Side-chain recognition between a nanobody and a HicB family protein

The target is a bacterial HicB family protein.

Target sequence: MDVNKYTYKVFWSEEDQEYVATVAEFPSLSWLASDRQKAESGLLHLVAEVIEDLEQNGEKAPVPLG

Starting nanobody, numbered sequentially along the chain: EVQLVESGGGLVQPGGSLRLSCAASGRTSGIAAMGWFRQAPGQEREFVALITLRRGFTDYSDSAKGRFTISRDNAKNTVYLQMNSLKPEDTGVYFCAAQDYRGLGKYYWGQGTQVTVSS

Co-folded model of the target and the binder:
């Protein structure tokens, strides 16, 4: 599964005073970081681990939206 | 449901060390990452450290780098924050957080443990 095909967004959160990366296909996941690139990198690592867990449990990962 | 219980907070002198623990219980099979945030009185909650549980990828805030180490013990569903070279600026309530990709929200939060660094 190519995690780069998922839909990612990064935005500044005034409430958290951090950049927040999110992914549309996994709405409960996010990664907070002090700069945009760290937020994106952290979320990519998290998504890869979640996909690995789903596959080991015999579950299907979400289909990329675009 | 996921429940998080923090421990290890306390009063320590500047330059000292503390080790925080956060034990997760309940429906833990979907937890993919855990971490620590802190909040001083009158301030916004701020990110301290995160770790992914399967591969152990870590990230730290700039203020934590080089002084704090996050680690995990998957057999106990527990993460730790080793805090060294503590400064008065580190004073606050430290909250454990967990991300459950099967859960009902973005984060589950513990009740917090107080860390006070004072001479």
């Amino acid at each position: 599964m190519d995690v780069n095909k998922y839909t990612y967004k990064v935005f500044w959160s005034e409430e958290d005073q951090e950049y927040v990366a999110t992914v549309a296909e996994f709405p409960s996941l996010s990664w907070l970081a002090s700069d945009r690139q760290k937020a994106e990198s952290g979320l990519l690592h998290l998504v890869a681990e979640v996909i690995e867990d789903l596959e080991q449990n015999g579950e299907k990962a979400p289909v990329p939206l675009g | 449901e996921v429940q998080l219980v923090e421990s290890g907070g306390g009063l320590v002198q500047p330059g000292g060390s503390l080790r925080l623990s956060c034990a997760a219980s309940g429906r833990t099979s979907g937890i993919a990452a855990m971490g620590w945030f802190r909040q001083a009185p009158g301030q916004e909650r701020e990110f301290v450290a995160l770790i992914t549980l399967r591969r152990g990828f870590t990230d730290y805030s700039d203020s934590a780098k080089g002084r704090f180490t996050i680690s995990r013990d998957n057999a106990k569903n527990t993460v730790y924050l080793q805090m060294n070279s503590l400064k008065p600026e580190d004073t606050g309530v430290y909250f454990c957080a967990a991300q459950d990709y099967r859960g009902l929200g973005k984060y589950y939060w513990g009740q917090g443990t107080q860390v006070t660094v004072s001479s």

All structures and outcomes described here are computed predictions, not measurements, and real binding may differ.

Candidate 1. The nanobody receives L53D in CDR2 and D100E and Y107R in CDR3, and predicted binding is greatly reduced relative to the starting design, which remains the reference. Binder Y107 originally hydrogen-bonds to target S30 and rests against target L32, whereas the other two positions only graze the target. The candidate has no reliable pose. Loss of the ring is a plausible cause, though the three edits cannot be separated.

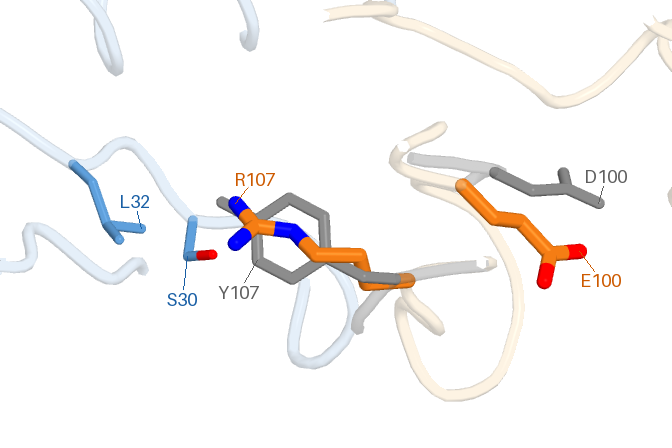
Y107R and D100E overlaid on the reference pose near target S30 and L32, with old side chains gray, new ones orange and target residues blue. In every panel, a dashed line is a polar contact in that particular model; the text follows the consensus of the predictions, so the two can differ.

Candidate 2. With R55Y in CDR2 and Q99E and K106L in CDR3, predicted binding is sharply reduced. In the reference, binder R55 forms a salt bridge with target E52, binder Q99 hydrogen-bonds to the backbone of target S30, and binder K106 makes little contact. The new complex cannot be modelled with confidence. Each edit makes the nanobody more negative, which together may suit this acidic target poorly.

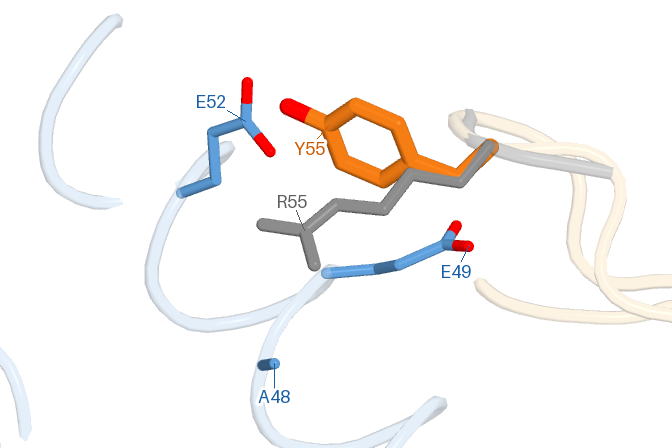
R55Y overlaid on the reference pose beside target A48, E49 and E52.

Candidate 3. R54N in CDR2 leaves predicted binding essentially unchanged, and the reference stands. The arginine forms a salt bridge with target D53, hydrogen-bonds to target Q56 and lies against target E52. The shorter asparagine keeps only the packing and backbone hydrogen bond with target E49, while binder Q99 gains contact with target S30. The arginine's distal contacts thus seem dispensable here.

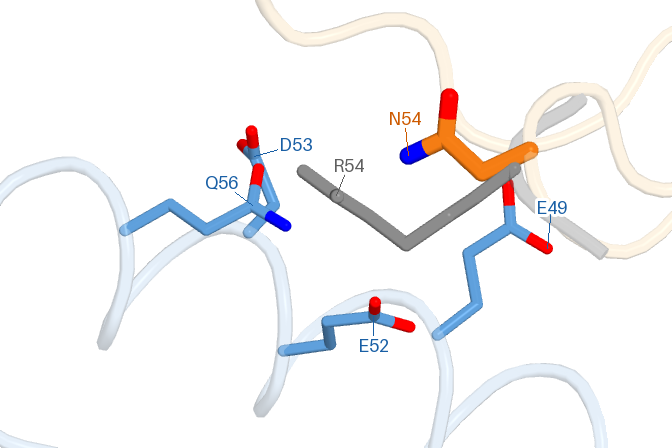
R54N with target E49, E52, D53 and Q56.

Candidate 4. After F57G in CDR2, predicted binding is reduced. The phenylalanine spans W31 on a target strand and G42 and H45 on a target helix. With glycine, no dependable pose emerges, probably because this space is left empty and the loop is more flexible.

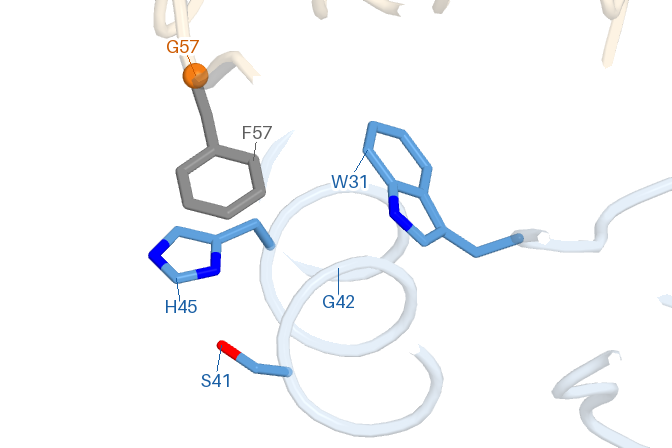
F57G overlaid on the reference pose among target W31, S41, G42 and H45.

Candidate 5. Y107T is made alone in CDR3, and predicted binding is reduced. Threonine retains a hydroxyl, but is probably too short to replace the tyrosine's contacts with target S30 and L32. The nanobody's placement becomes uncertain, suggesting that a hydroxyl alone is insufficient here.

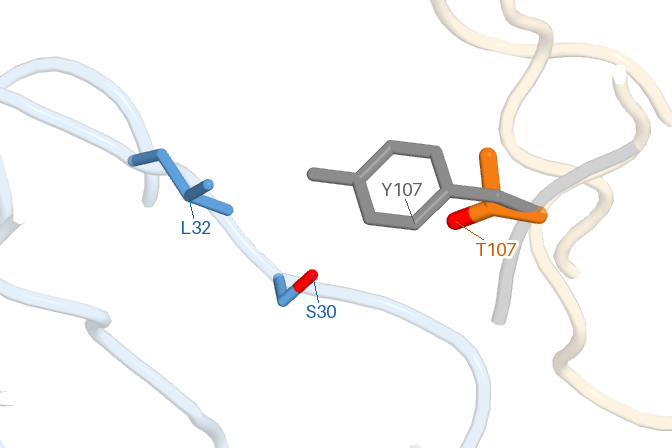
Y107T overlaid on the reference pose near target S30 and L32.

Candidate 6. The edit is T52H in CDR2, and predicted binding is greatly reduced. The small threonine fits against target W31 and L46 while hydrogen-bonding to target E49. Histidine gives no trustworthy pose, and its ring may be too bulky for this site between strand and helix.

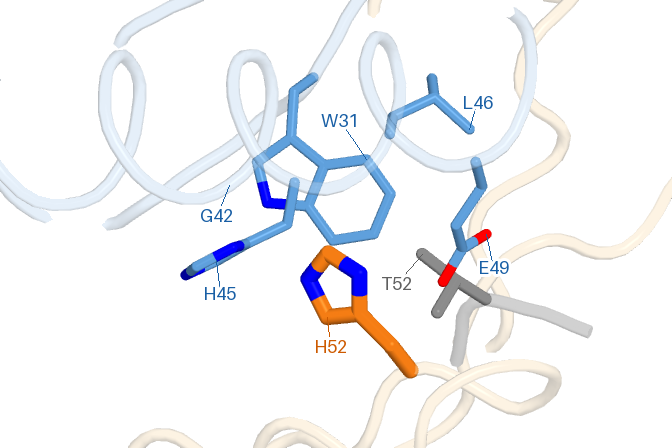
T52H with target W31, G42, H45, L46 and E49.

Candidate 7. Combining A33H in CDR1 with R55L and F57L in CDR2 leaves predicted binding strongly reduced. Binder A33 sits at the fringe of target W31 and L46, where histidine could cause crowding. The leucines can supply neither the salt bridge to target E52 nor an aromatic ring beside target W31 and H45. No reliable complex results, and any of these changes could contribute.

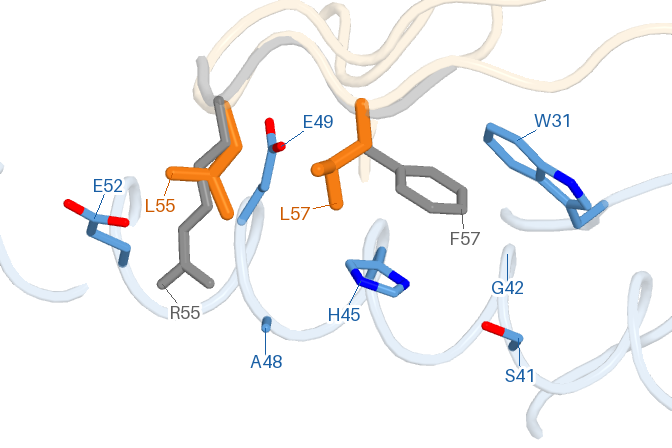
R55L and F57L overlaid on the reference pose near target W31, H45, E49 and E52.

Candidate 8. With F57H in CDR2, predicted binding is greatly improved, and this candidate becomes the reference. Histidine keeps the contact with target H45 but gives up those with target W31 and G42. Elsewhere, binder L50 gains packing against target L32, binder R54 gains a salt bridge to target E52, and binder Y101 loses its hydrogen bond to target D53. A more polar ring may suit the site, but the contacts do not readily explain so large a gain.

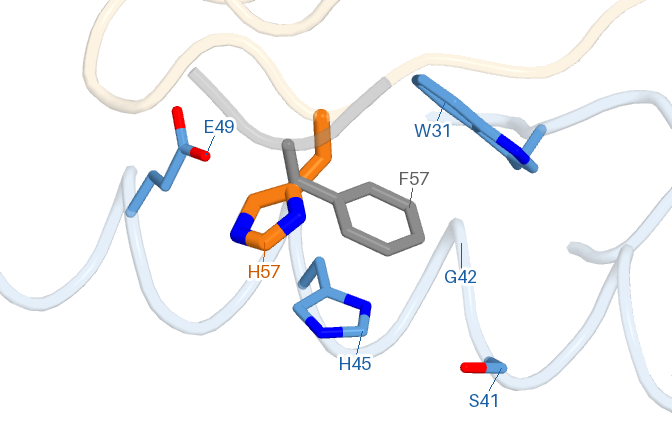
F57H with target W31, S41, G42, H45 and E49.

Candidate 9. T52M and D59L enter CDR2 together, and predicted binding is severely reduced. Both original residues lie against target W31, and each supplies a hydrogen bond: threonine to target E49 and aspartate to W31 itself. The hydrophobic replacements yield no convincing pose. Lost polar contacts, excess bulk at position 52, or both may be responsible.

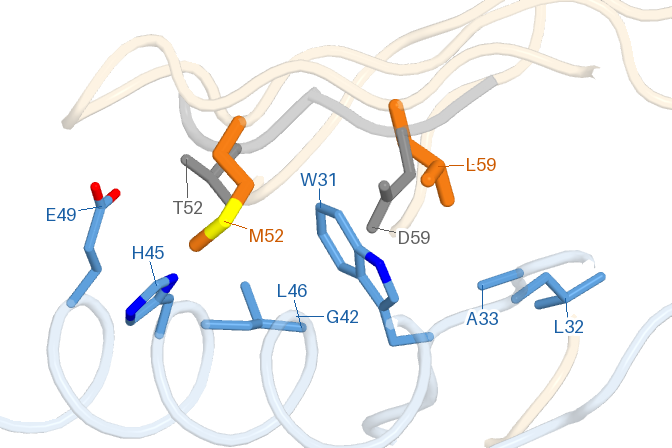
T52M and D59L near target W31, L32, L46 and E49.

Candidate 10. For H57Y in CDR2 with G105I in CDR3, predicted binding is improved, and both edits pass into the reference. Tyrosine restores packing against target W31 and G42 while keeping target H45. Isoleucine, like the glycine before it, only brushes target S28, although neighbouring binder K106 gains a hydrogen bond to the backbone of target P27. Tyrosine may combine the reach of phenylalanine with useful polarity, but its contribution is not isolated.

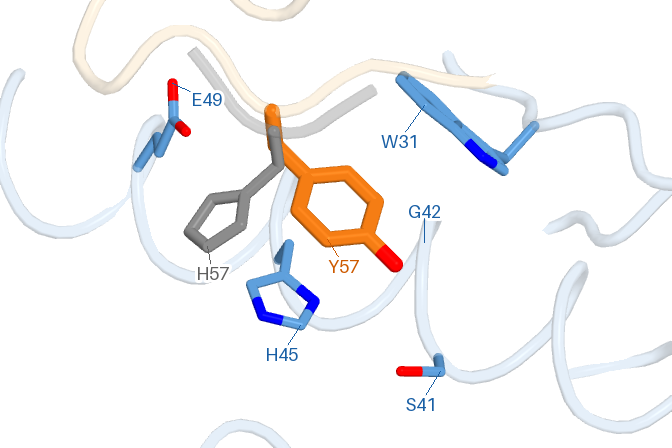
H57Y with target W31, S41, G42, H45 and E49.

Candidate 11. G103N in CDR3 leaves predicted binding about the same, and the reference keeps its glycine. Either residue makes a backbone hydrogen bond with target S28, and the new side chain adds no contact. The hydrogen bond from binder K106 to target P27 disappears at little apparent cost.

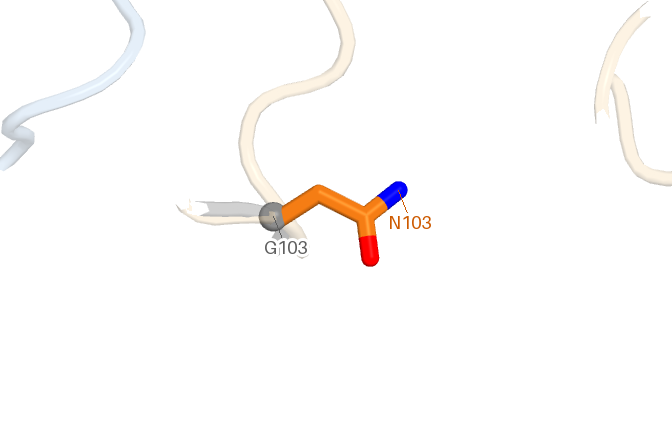
G103N, with no target residue close enough to be drawn.

Candidate 12. When R55Y is made alone in CDR2, predicted binding is improved, giving a new reference. Tyrosine preserves the packing and backbone hydrogen bond with target E49, and exchanges the salt bridge to target E52 for packing and a hydrogen bond. A ring can cover a glutamate's aliphatic stem while a hydroxyl engages its carboxylate, which may explain the gain. The result of candidate 2 therefore probably reflects its other edits or its different background.

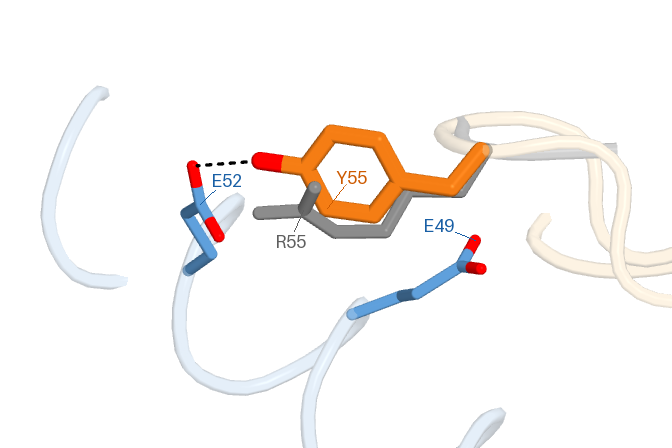
R55Y with target E49 and E52.

Candidate 13. R54H in CDR2 accompanies L104S and K106Y in CDR3, and predicted binding is greatly reduced. Histidine keeps the contacts with target E49 but loses the salt bridges to target E52 and D53 and the hydrogen bond to target Q56. Serine gives up the leucine's marginal contacts, and binder A33 leaves target L46. The new tyrosine spreads over target T22 and P27 through S30, and other contacts appear elsewhere, yet these gains evidently do not compensate.

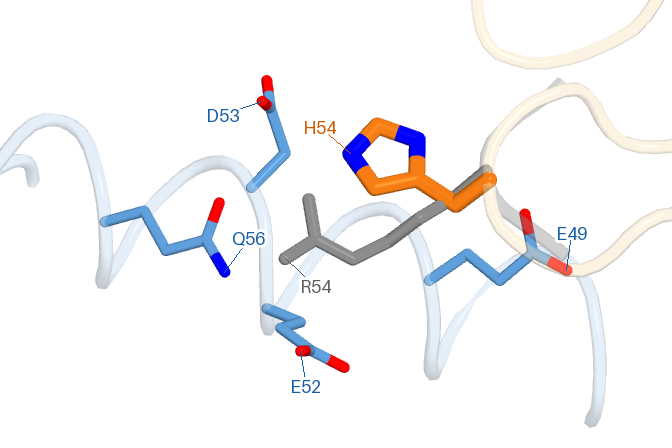
R54H with target E49, E52, D53 and Q56.

Candidate 14. With I51F and R54Y in CDR2, predicted binding is sharply reduced. Binder position 51 scarcely meets target W31 before or after. Tyrosine loses the arginine's links to target E52, D53 and Q56, although binder Y101 regains its hydrogen bond to target D53. Together with candidate 13, this suggests that the arginine matters more now that binder R55 is gone. However, asparagine is tolerated in candidate 3, so ring bulk or the accompanying edits could also be the cause.

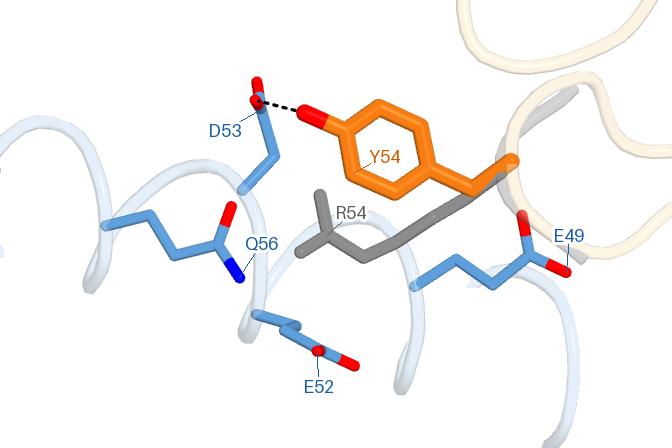
R54Y with target E49, E52, D53 and Q56.

Candidate 15. CDR3 receives G103T, K106G and Y107F, and predicted binding is improved, so all three join the reference. Threonine maintains the backbone hydrogen bond with target S28, while glycine gives up most of the lysine's contact there. Phenylalanine loses the hydrogen bond to target S30 but rests against target L32. Read alongside candidate 5, this suggests that the ring matters more than the hydroxyl, though no single edit can be credited.

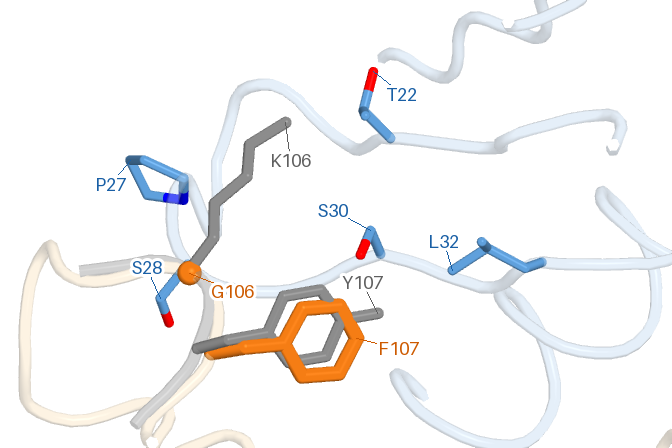
K106G and Y107F with target T22, P27, S28, S30 and L32.

Candidate 16. After Q99G and R102F in CDR3, predicted binding is greatly reduced. In the reference, the glutamine lies against target L29 and hydrogen-bonds to the backbone of target S30, while the arginine pairs with target E59. Neither replacement side chain can supply these polar interactions, which may be why no reliable pose is found.

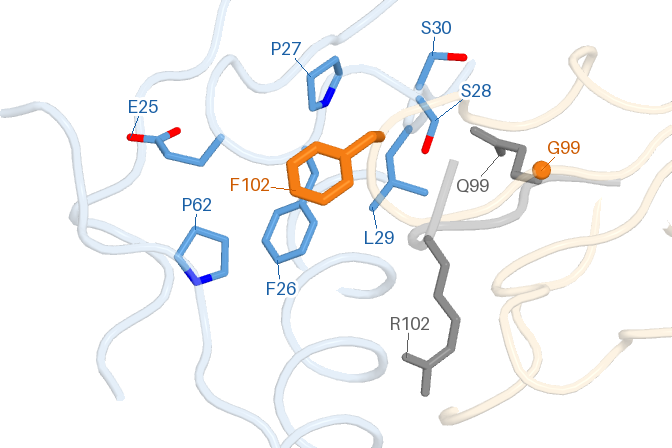
Q99G and R102F overlaid on the reference pose near target F26, S28, L29 and S30.

The best design overall is candidate 15, with predicted binding greatly improved over the start and a confidently modelled interface. It carries R55Y, F57Y, G103T, G105I, K106G and Y107F.

Final sequence: EVQLVESGGGLVQPGGSLRLSCAASGRTSGIAAMGWFRQAPGQEREFVALITLRYGYTDYSDSAKGRFTISRDNAKNTVYLQMNSLKPEDTGVYFCAAQDYRTLIGFYWGQGTQVTVSS

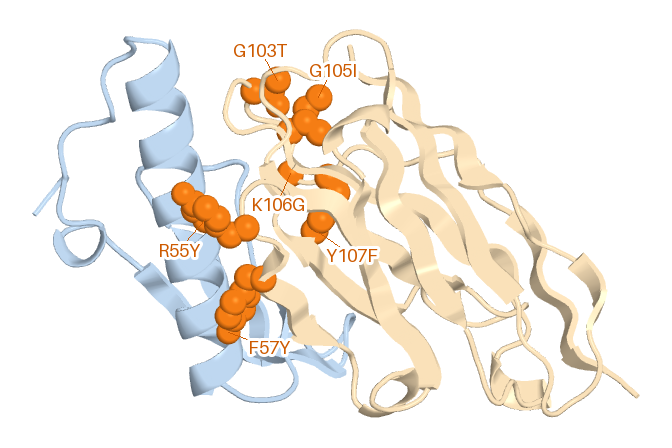
The final complex, with the target pale blue, the binder pale orange and side chains that differ from the start as orange spheres.

The predictions favor a binder that covers target W31 and L32 and meets the adjacent acidic helix with hydrogen-bond donors. Around target W31, they favor a small threonine at binder position 52 and a polar aromatic residue, histidine or tyrosine, at 57, supported by binder L50 and D59. Target L32 takes hydrophobic partners: binder F37, F47, L50 and a ring at 107. Along the helix, tyrosine is preferred to arginine at binder position 55, arginine is the safest choice at 54, and binder Y101 adds packing. Binder Q99 and R102 appear worth keeping for their polar contacts with target S30 and E59, while target S28 is engaged through backbone hydrogen bonds.

The predictions argue against bulk at binder position 52 and small side chains at 57 or 107. Less certainly, because the evidence comes from combined edits, they also disfavor rings at 54, added negative charge, and nonpolar replacements at 59, 99 and 102.